Biochemist: This site on a Bacillales quinol monooxygenase mixes greasy side chains with charged ones, so a binder has to cover hydrophobic surface without burying unpaired charges.

The target is MEKFGIYGKLIAKEGEREQLEAILLEAAESLQNHDDCELYLVSVAPEDSNAVYVYEVWSSENAHQASLSLKSTQTLIQRAKPILAGMERISTLVPRGGKGI

The starting nanobody, numbered sequentially rather than by an antibody scheme, is QVQLQESGGGLVQPGGSLRLSCAASGFTFSDHDMYWVRQAPEKGLEWVSTITDRKGYTYYKESVKGRFTVSRDNAKNTLYLQMNSLKPEDAAQYYCATGTFFHGTTLFDYRGQGTQVTVSS

The two are predicted to dock like this:
């Protein structure tokens, strides 16, 4: 019913941001055929040298929760675990529409 | 069996300080990155700070940088969080943990029962 948006950042350990970005881009690619994920946008900010930002749009909160059980998601989690220092959820949003979704 | 036990919470005035401790057992403490996370009413679980294994590098969420200091004593299997200049928004149940982060959520392998920090005048 309501779409589910998450905007946040994952903080890499020193020297590991490029590897973290690559892992998150692989996550985005694994979601190409998952209709419930409407957007998975990976970004960096020049002033925040250890962080990778992700904006996600899902068809529902339940769809997002179910994605955590995907084998592809679990594999990417295990690859990211040794290089992650932290995570901040900047905002949880209710997407109302837009170009690209 | 892995056990984590937090202590040191309490009631403090804004601007005050508290020091949290986490006693760990059942695993090789020095081989694990350790985390402080917190949960306030009406909010999900929120990452606060990380200290890496043997080298002890530290990371903080932006809103606590300069106010909180994480440390560890590997000989005593104990994790600490020194919290200075406490604000009402820091009030929460605090947990020490092992775990990971992905898809905008925190996934723990293990965490303790937590200790309550209350900030009020």
């Amino acid at each position: 019913m309501e779409k589910f948006g998450i905007y946040g950042k994952l903080i890499a350990k020193e020297g590991e941001r490029e590897q973290l970005e690559a892992i998150l881009l692989e996550a985005a690619e694994s979601l190409q055929n998952h209709d419930d994920c409407e957007l998975y946008l990976v970004s960096v900010a020049p002033e925040d040298s250890n962080a990778v930002y992700v904006y996600e749009v899902w068809s529902s909160e339940n769809a997002h929760q179910a994605s955590l059980s995907l084998k592809s998601t679990q594999t990417l989690i295990q690859r990211a675990k040794p290089i992650l220092a932290g995570m901040e959820r900047i905002s949880t949003l209710v997407p109302r529409g837009g170009k690209g979704i | 069996q892995v056990q984590l036990q937090e202590s040191g919470g309490g009631l403090v005035q804004p601007g005050g300080s508290l020091r949290l401790s986490c006693a760990a057992s059942g695993f090789t403490f020095s081989d694990h990155d350790m985390y402080w996370v917190r949960q306030a009413p009406e909010k999900g679980l929120e990452w606060v700070s990380t200290i890496t294994d043997r080298k002890g590098y530290t990371y903080y969420k932006e809103s606590v940088k300069g106010r909180f200091t994480v440390s560890r004593d590997n000989a005593k299997n104990t994790l600490y969080l020194q919290m200075n200049s406490l604000k009402p928004e820091d009030a929460a149940q605090y947990y020490c943990a092992t775990g990971t982060f992905f898809h905008g959520t925190t996934l723990f392998d293990y965490r303790g029962q937590g200790t309550q920090v209350t900030v009020s005048s």

How do they meet?

Structural biologist: The structures and outcomes here are all computed predictions, with no experiment behind them. The binder's CDR3 lies against target helices and strands, CDR1 and CDR2 reach target K13 in a loop, and framework W47 covers strand residues around target M87.

Biochemist: What would you expect D33S to do to binding?

Structural biologist: Probably weaken it greatly. Binder D33, in CDR1, forms a salt bridge with target K13. Serine is shorter and uncharged, and the variant has no reliable placement on the target, which suggests that the charge pair matters.

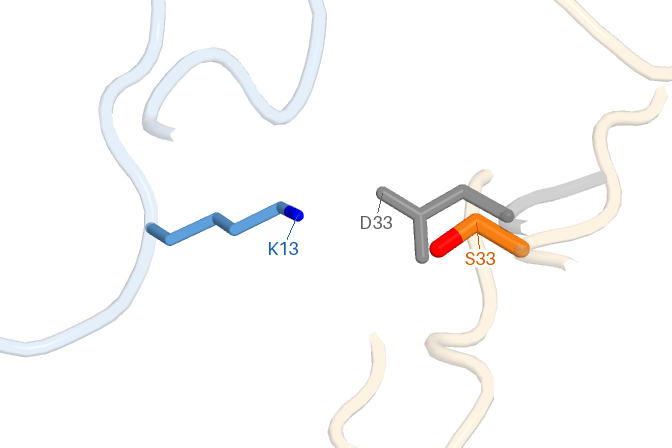
D33S beside target K13, with the old side chain gray, the new one orange and the target residue blue. Here and below, any dashes link polar atoms that lie close in one sampled model; the description keeps to bonds found in a majority of the models.

Biochemist: Does D33E/D109S improve binding, or is it a liability?

Structural biologist: It's predicted to be a serious liability. Glutamate keeps the charge facing target K13 but lengthens its reach, while serine removes the CDR3 carboxylate paired with target K81. The complex becomes uncertain, and either substitution could be responsible.

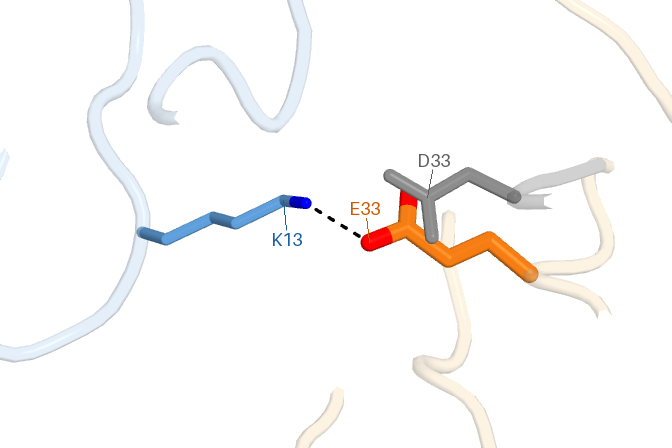
D33E with target K13.

Biochemist: Should T52Q be considered a gain-of-binding variant?

Structural biologist: No, predicted binding falls sharply. Binder T52, in CDR2, only grazes target K13. The longer glutamine may not fit there, but no dependable structure emerges to show that.

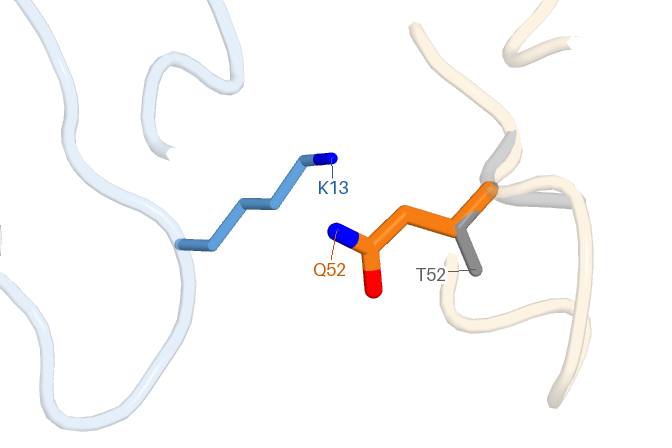
T52Q laid onto the earlier pose, with target K13.

Biochemist: Does T52E/H103M improve or worsen binding?

Structural biologist: It worsens predicted binding considerably. Binder H103, in CDR3, hydrogen-bonds to target Y40, rests against Y40 and L68, and has a backbone hydrogen bond with H64. Methionine lacks its polar ring. An acid near target K13 sounds attractive, but its effect cannot be separated from the loss of histidine.

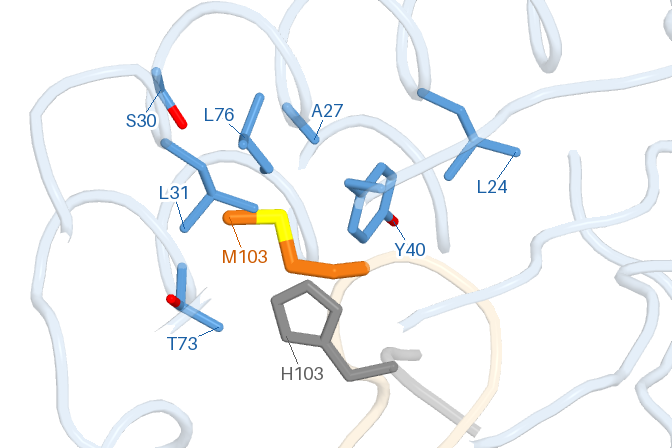
H103M with target residues including L24, Y40 and L76.

Biochemist: What do you expect from T52K?

Structural biologist: Probably much weaker binding. The new lysine could repel target K13. However, the variants with glutamine and glutamate here also lack a reliable pose, so limited room for a long side chain is the more consistent inference.

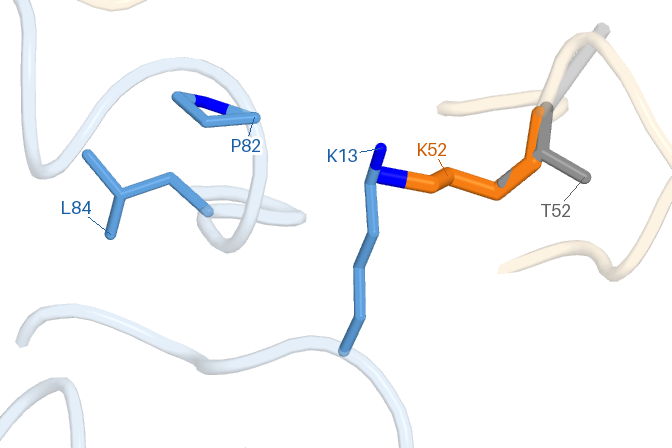
T52K laid onto the earlier pose, with target K13, P82 and L84.

Biochemist: Is D33P an improvement or a liability?

Structural biologist: A major liability, as modelled. Proline gives up the salt bridge to target K13 and constrains the CDR1 backbone, either of which could explain why no clear binding mode appears.

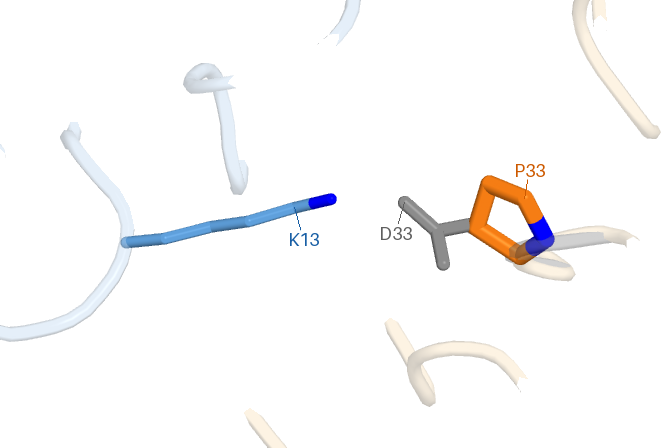
D33P laid onto the earlier pose, with target K13.

Biochemist: Does D33W/T100Q count as a gain of binding?

Structural biologist: No, a large loss is predicted. Tryptophan puts a bulky, neutral ring where the acid met target K13, and glutamine replaces a compact CDR3 threonine lying against target K81. The new contacts are unresolved, as is each substitution's share of the loss.

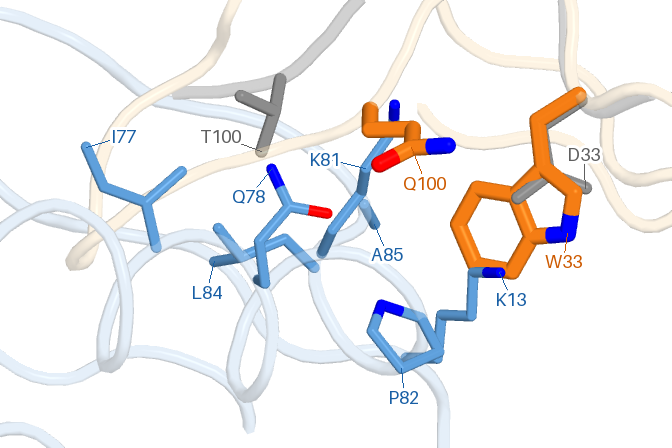
D33W/T100Q laid onto the earlier pose, with target residues including K13, K81 and A85.

Biochemist: Can you tell me whether T105F improves or worsens binding?

Structural biologist: It is computed to worsen it severely. Binder T105, in CDR3, sits against helical L68 of the target. Phenylalanine might seem a natural partner for leucine, yet the variant finds no convincing placement, and the contacts don't say why.

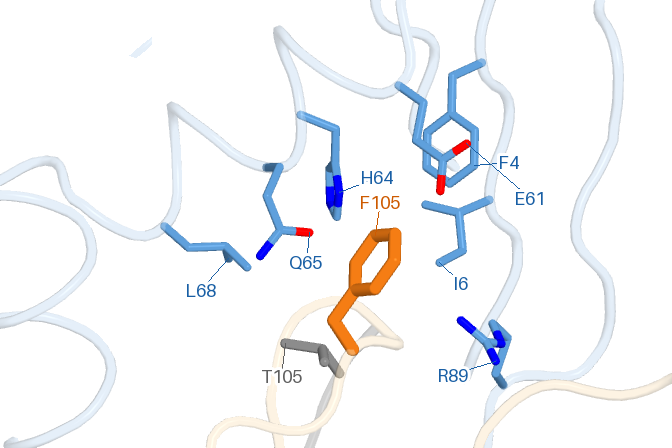
T105F with target residues including H64, Q65 and L68.

Biochemist: What would Y59D/F101R do to the strength of binding?

Structural biologist: Probably reduce it a great deal. Binder Y59, in CDR2, lies against target K13 and A85 and hydrogen-bonds to the E14 backbone. Binder F101, in CDR3, covers target G86 and M87. Both rings become charged groups, which are costly to bury and may be why no settled pose results.

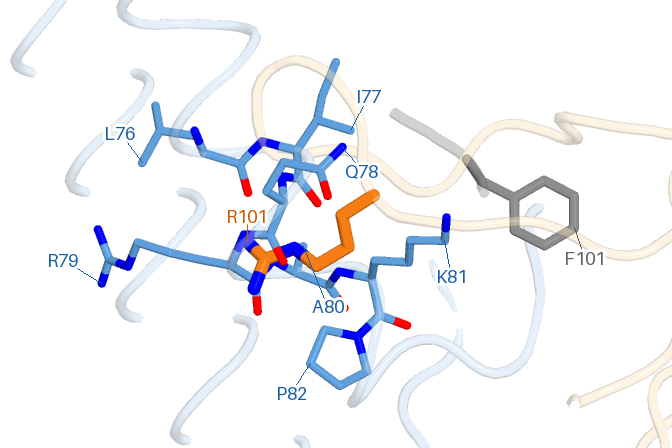
F101R laid onto the earlier pose, with target residues L76 through P82.

Biochemist: Does D33N help binding, or is it a liability?

Structural biologist: It's a heavy predicted liability. Asparagine nearly matches aspartate in shape but cannot form the salt bridge with target K13. Since the glutamate-containing variant also fares poorly, both charge and reach may matter.

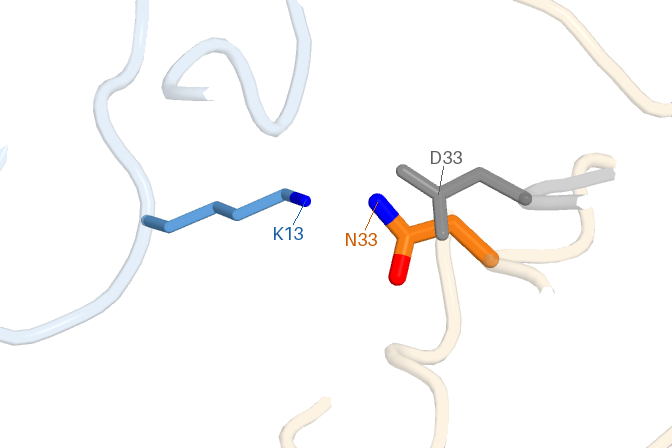
D33N with target K13.

Biochemist: Is G99S a gain-of-binding variant?

Structural biologist: No, modelled binding drops steeply. Binder G99 scarcely meets target K81, so that contact explains little, and serine's position is uncertain. CDR3 may need glycine's small size or backbone freedom here.

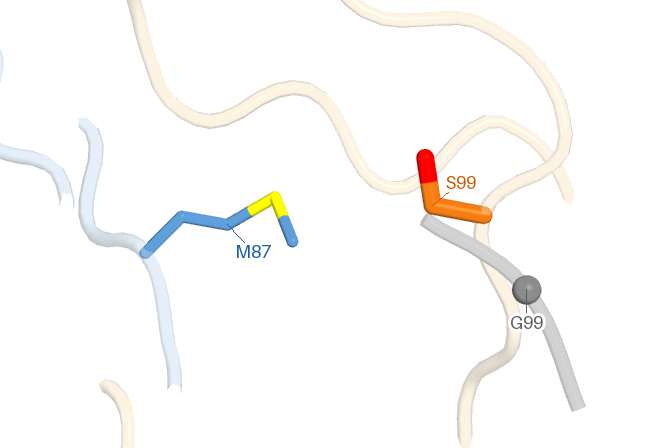
G99S with target M87.

Biochemist: Is binding better or worse with T105Y?

Structural biologist: Neither; the prediction is about neutral. Tyrosine loses threonine's contact with target L68 and finds no consistent partner. The binder shifts, with its F101 leaving target G86 and its F102 leaving target L24 and T73. These contacts don't explain why tyrosine is tolerated when phenylalanine is not. The starting sequence remains the best design so far.

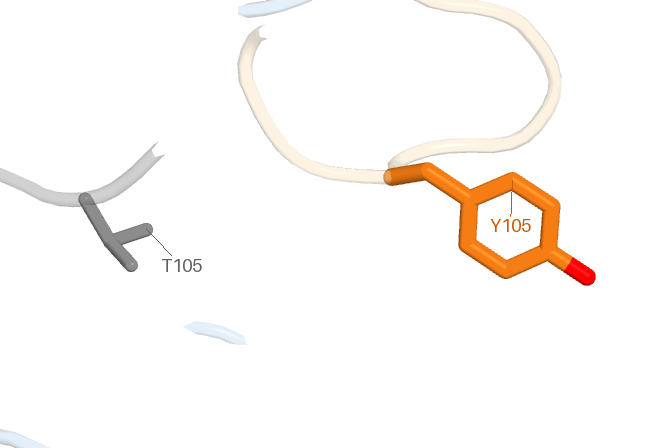
T105Y with the old binder laid onto the new pose and no target residue near enough to draw.

Biochemist: What effect, if any, would you expect from F102Y?

Structural biologist: Probably weaker binding. Binder F102, in CDR3, nestles among target L24, T73, L76 and I77, a largely nonpolar helical patch. Tyrosine holds no lasting contact, perhaps because its hydroxyl is hard to bury. Binder F101 also loses target G86, and binder H103 loses its backbone hydrogen bond with target H64.

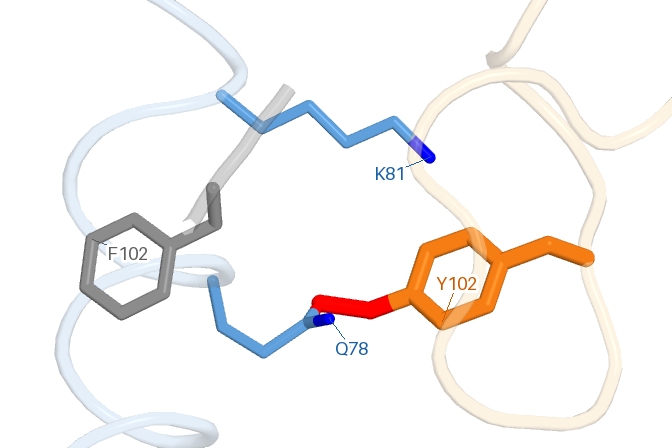
F102Y with the old binder laid onto the new pose, showing target Q78 and K81.

Biochemist: Is Y59I/F101Y an asset or a liability?

Structural biologist: A large liability in the prediction. Isoleucine cannot make tyrosine's hydrogen bond to the target E14 backbone, and F101Y adds a hydroxyl to the ring covering target G86 and M87. Either could account for the poorly defined complex.

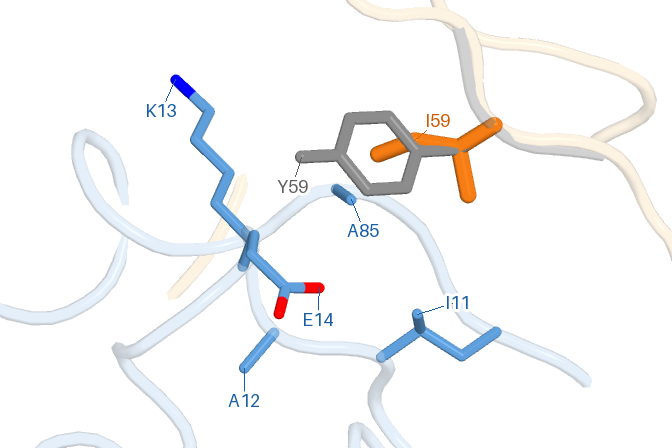
Y59I laid onto the earlier pose, with target residues including K13, E14 and A85.

Biochemist: Should R54K/G104F be considered a gain-of-binding variant?

Structural biologist: Yes, a large gain is predicted. Binder G104, in CDR3, offers only a backbone hydrogen bond with target R89, whereas phenylalanine reaches target I6, G8, K9, L10, M87 and R89 across the strands. At CDR2 position 54, neither arginine nor lysine touches the target consistently. Burial of the new ring is the likelier explanation, although no variant isolates it. Both substitutions carry forward in the best design so far.

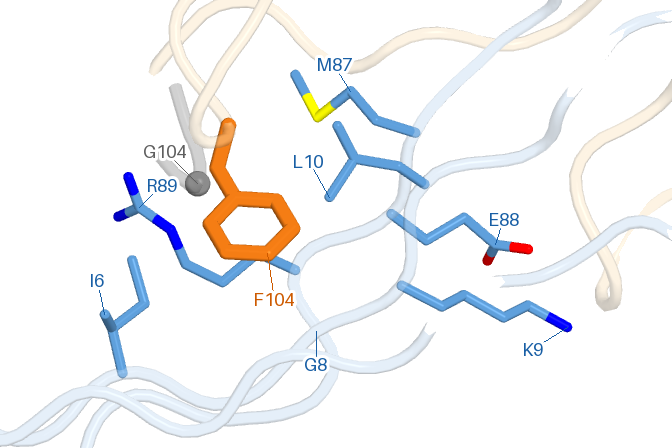
G104F with target residues including I6, G8, L10, M87 and R89.

Biochemist: On that background, does Y59F/T100I improve or worsen binding?

Structural biologist: It's expected to worsen it greatly. Phenylalanine keeps the ring but lacks the hydroxyl for bonding to the target E14 backbone, and isoleucine adds nonpolar bulk beside target K81. No trustworthy pose emerges, and neither substitution can be singled out or is kept.

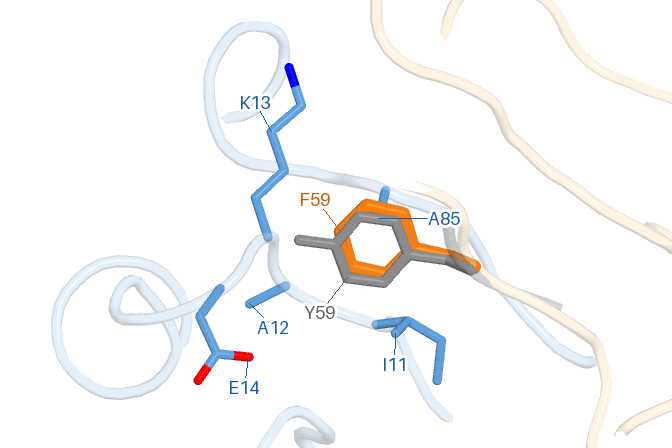
Y59F with target residues including K13, E14 and A85.

Biochemist: What would you expect T106F to do?

Structural biologist: Probably strengthen binding greatly over the best design so far. Binder T106, in CDR3, only brushes target M87, while phenylalanine settles against it, and methionine's flexible, polarizable side chain suits an aromatic ring. Binder F101 also gains target L10 and binder F102 gains target A27, suggesting that the loop seats more snugly. This substitution is kept.

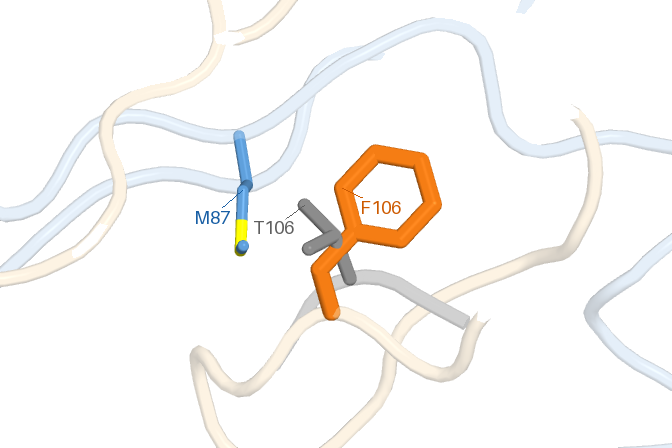
T106F with target M87.

Biochemist: Which design is best overall?

Structural biologist: R54K/G104F/T106F, which is predicted to bind far better than the start and has a confidently modelled interface.

Its sequence is QVQLQESGGGLVQPGGSLRLSCAASGFTFSDHDMYWVRQAPEKGLEWVSTITDKKGYTYYKESVKGRFTVSRDNAKNTLYLQMNSLKPEDAAQYYCATGTFFHFTFLFDYRGQGTQVTVSS

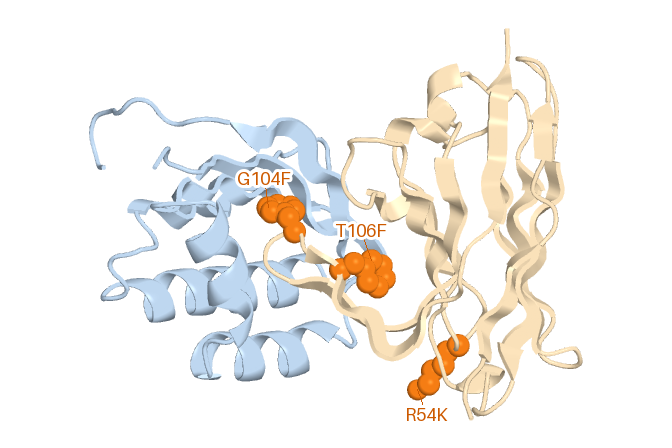
The whole complex, with the target pale blue, the binder pale orange and the R54K/G104F/T106F side chains as orange spheres.

Biochemist: So what does this target want from a binder?

Structural biologist: The predictions favor an aromatic CDR3, with binder F102 against the helices, F101, F104 and F106 on the strands around target M87, and H103 supplying a polar ring near target Y40 and S67. Around that core, the favored design pairs binder D33 with target K13, binder D109 with target K81, and binder K61 with target E88. It also keeps binder W47 over the strands and Y59 bonded to the target backbone, although among these surrounding positions only D33 is varied alone.

The predictions argue against replacing binder D33, lengthening T52, enlarging G99, adding a hydroxyl to F102 or putting phenylalanine at 105. They favor added rings where the target's strands offer nonpolar surface, with the neighbouring small residues and charge pairs preserved.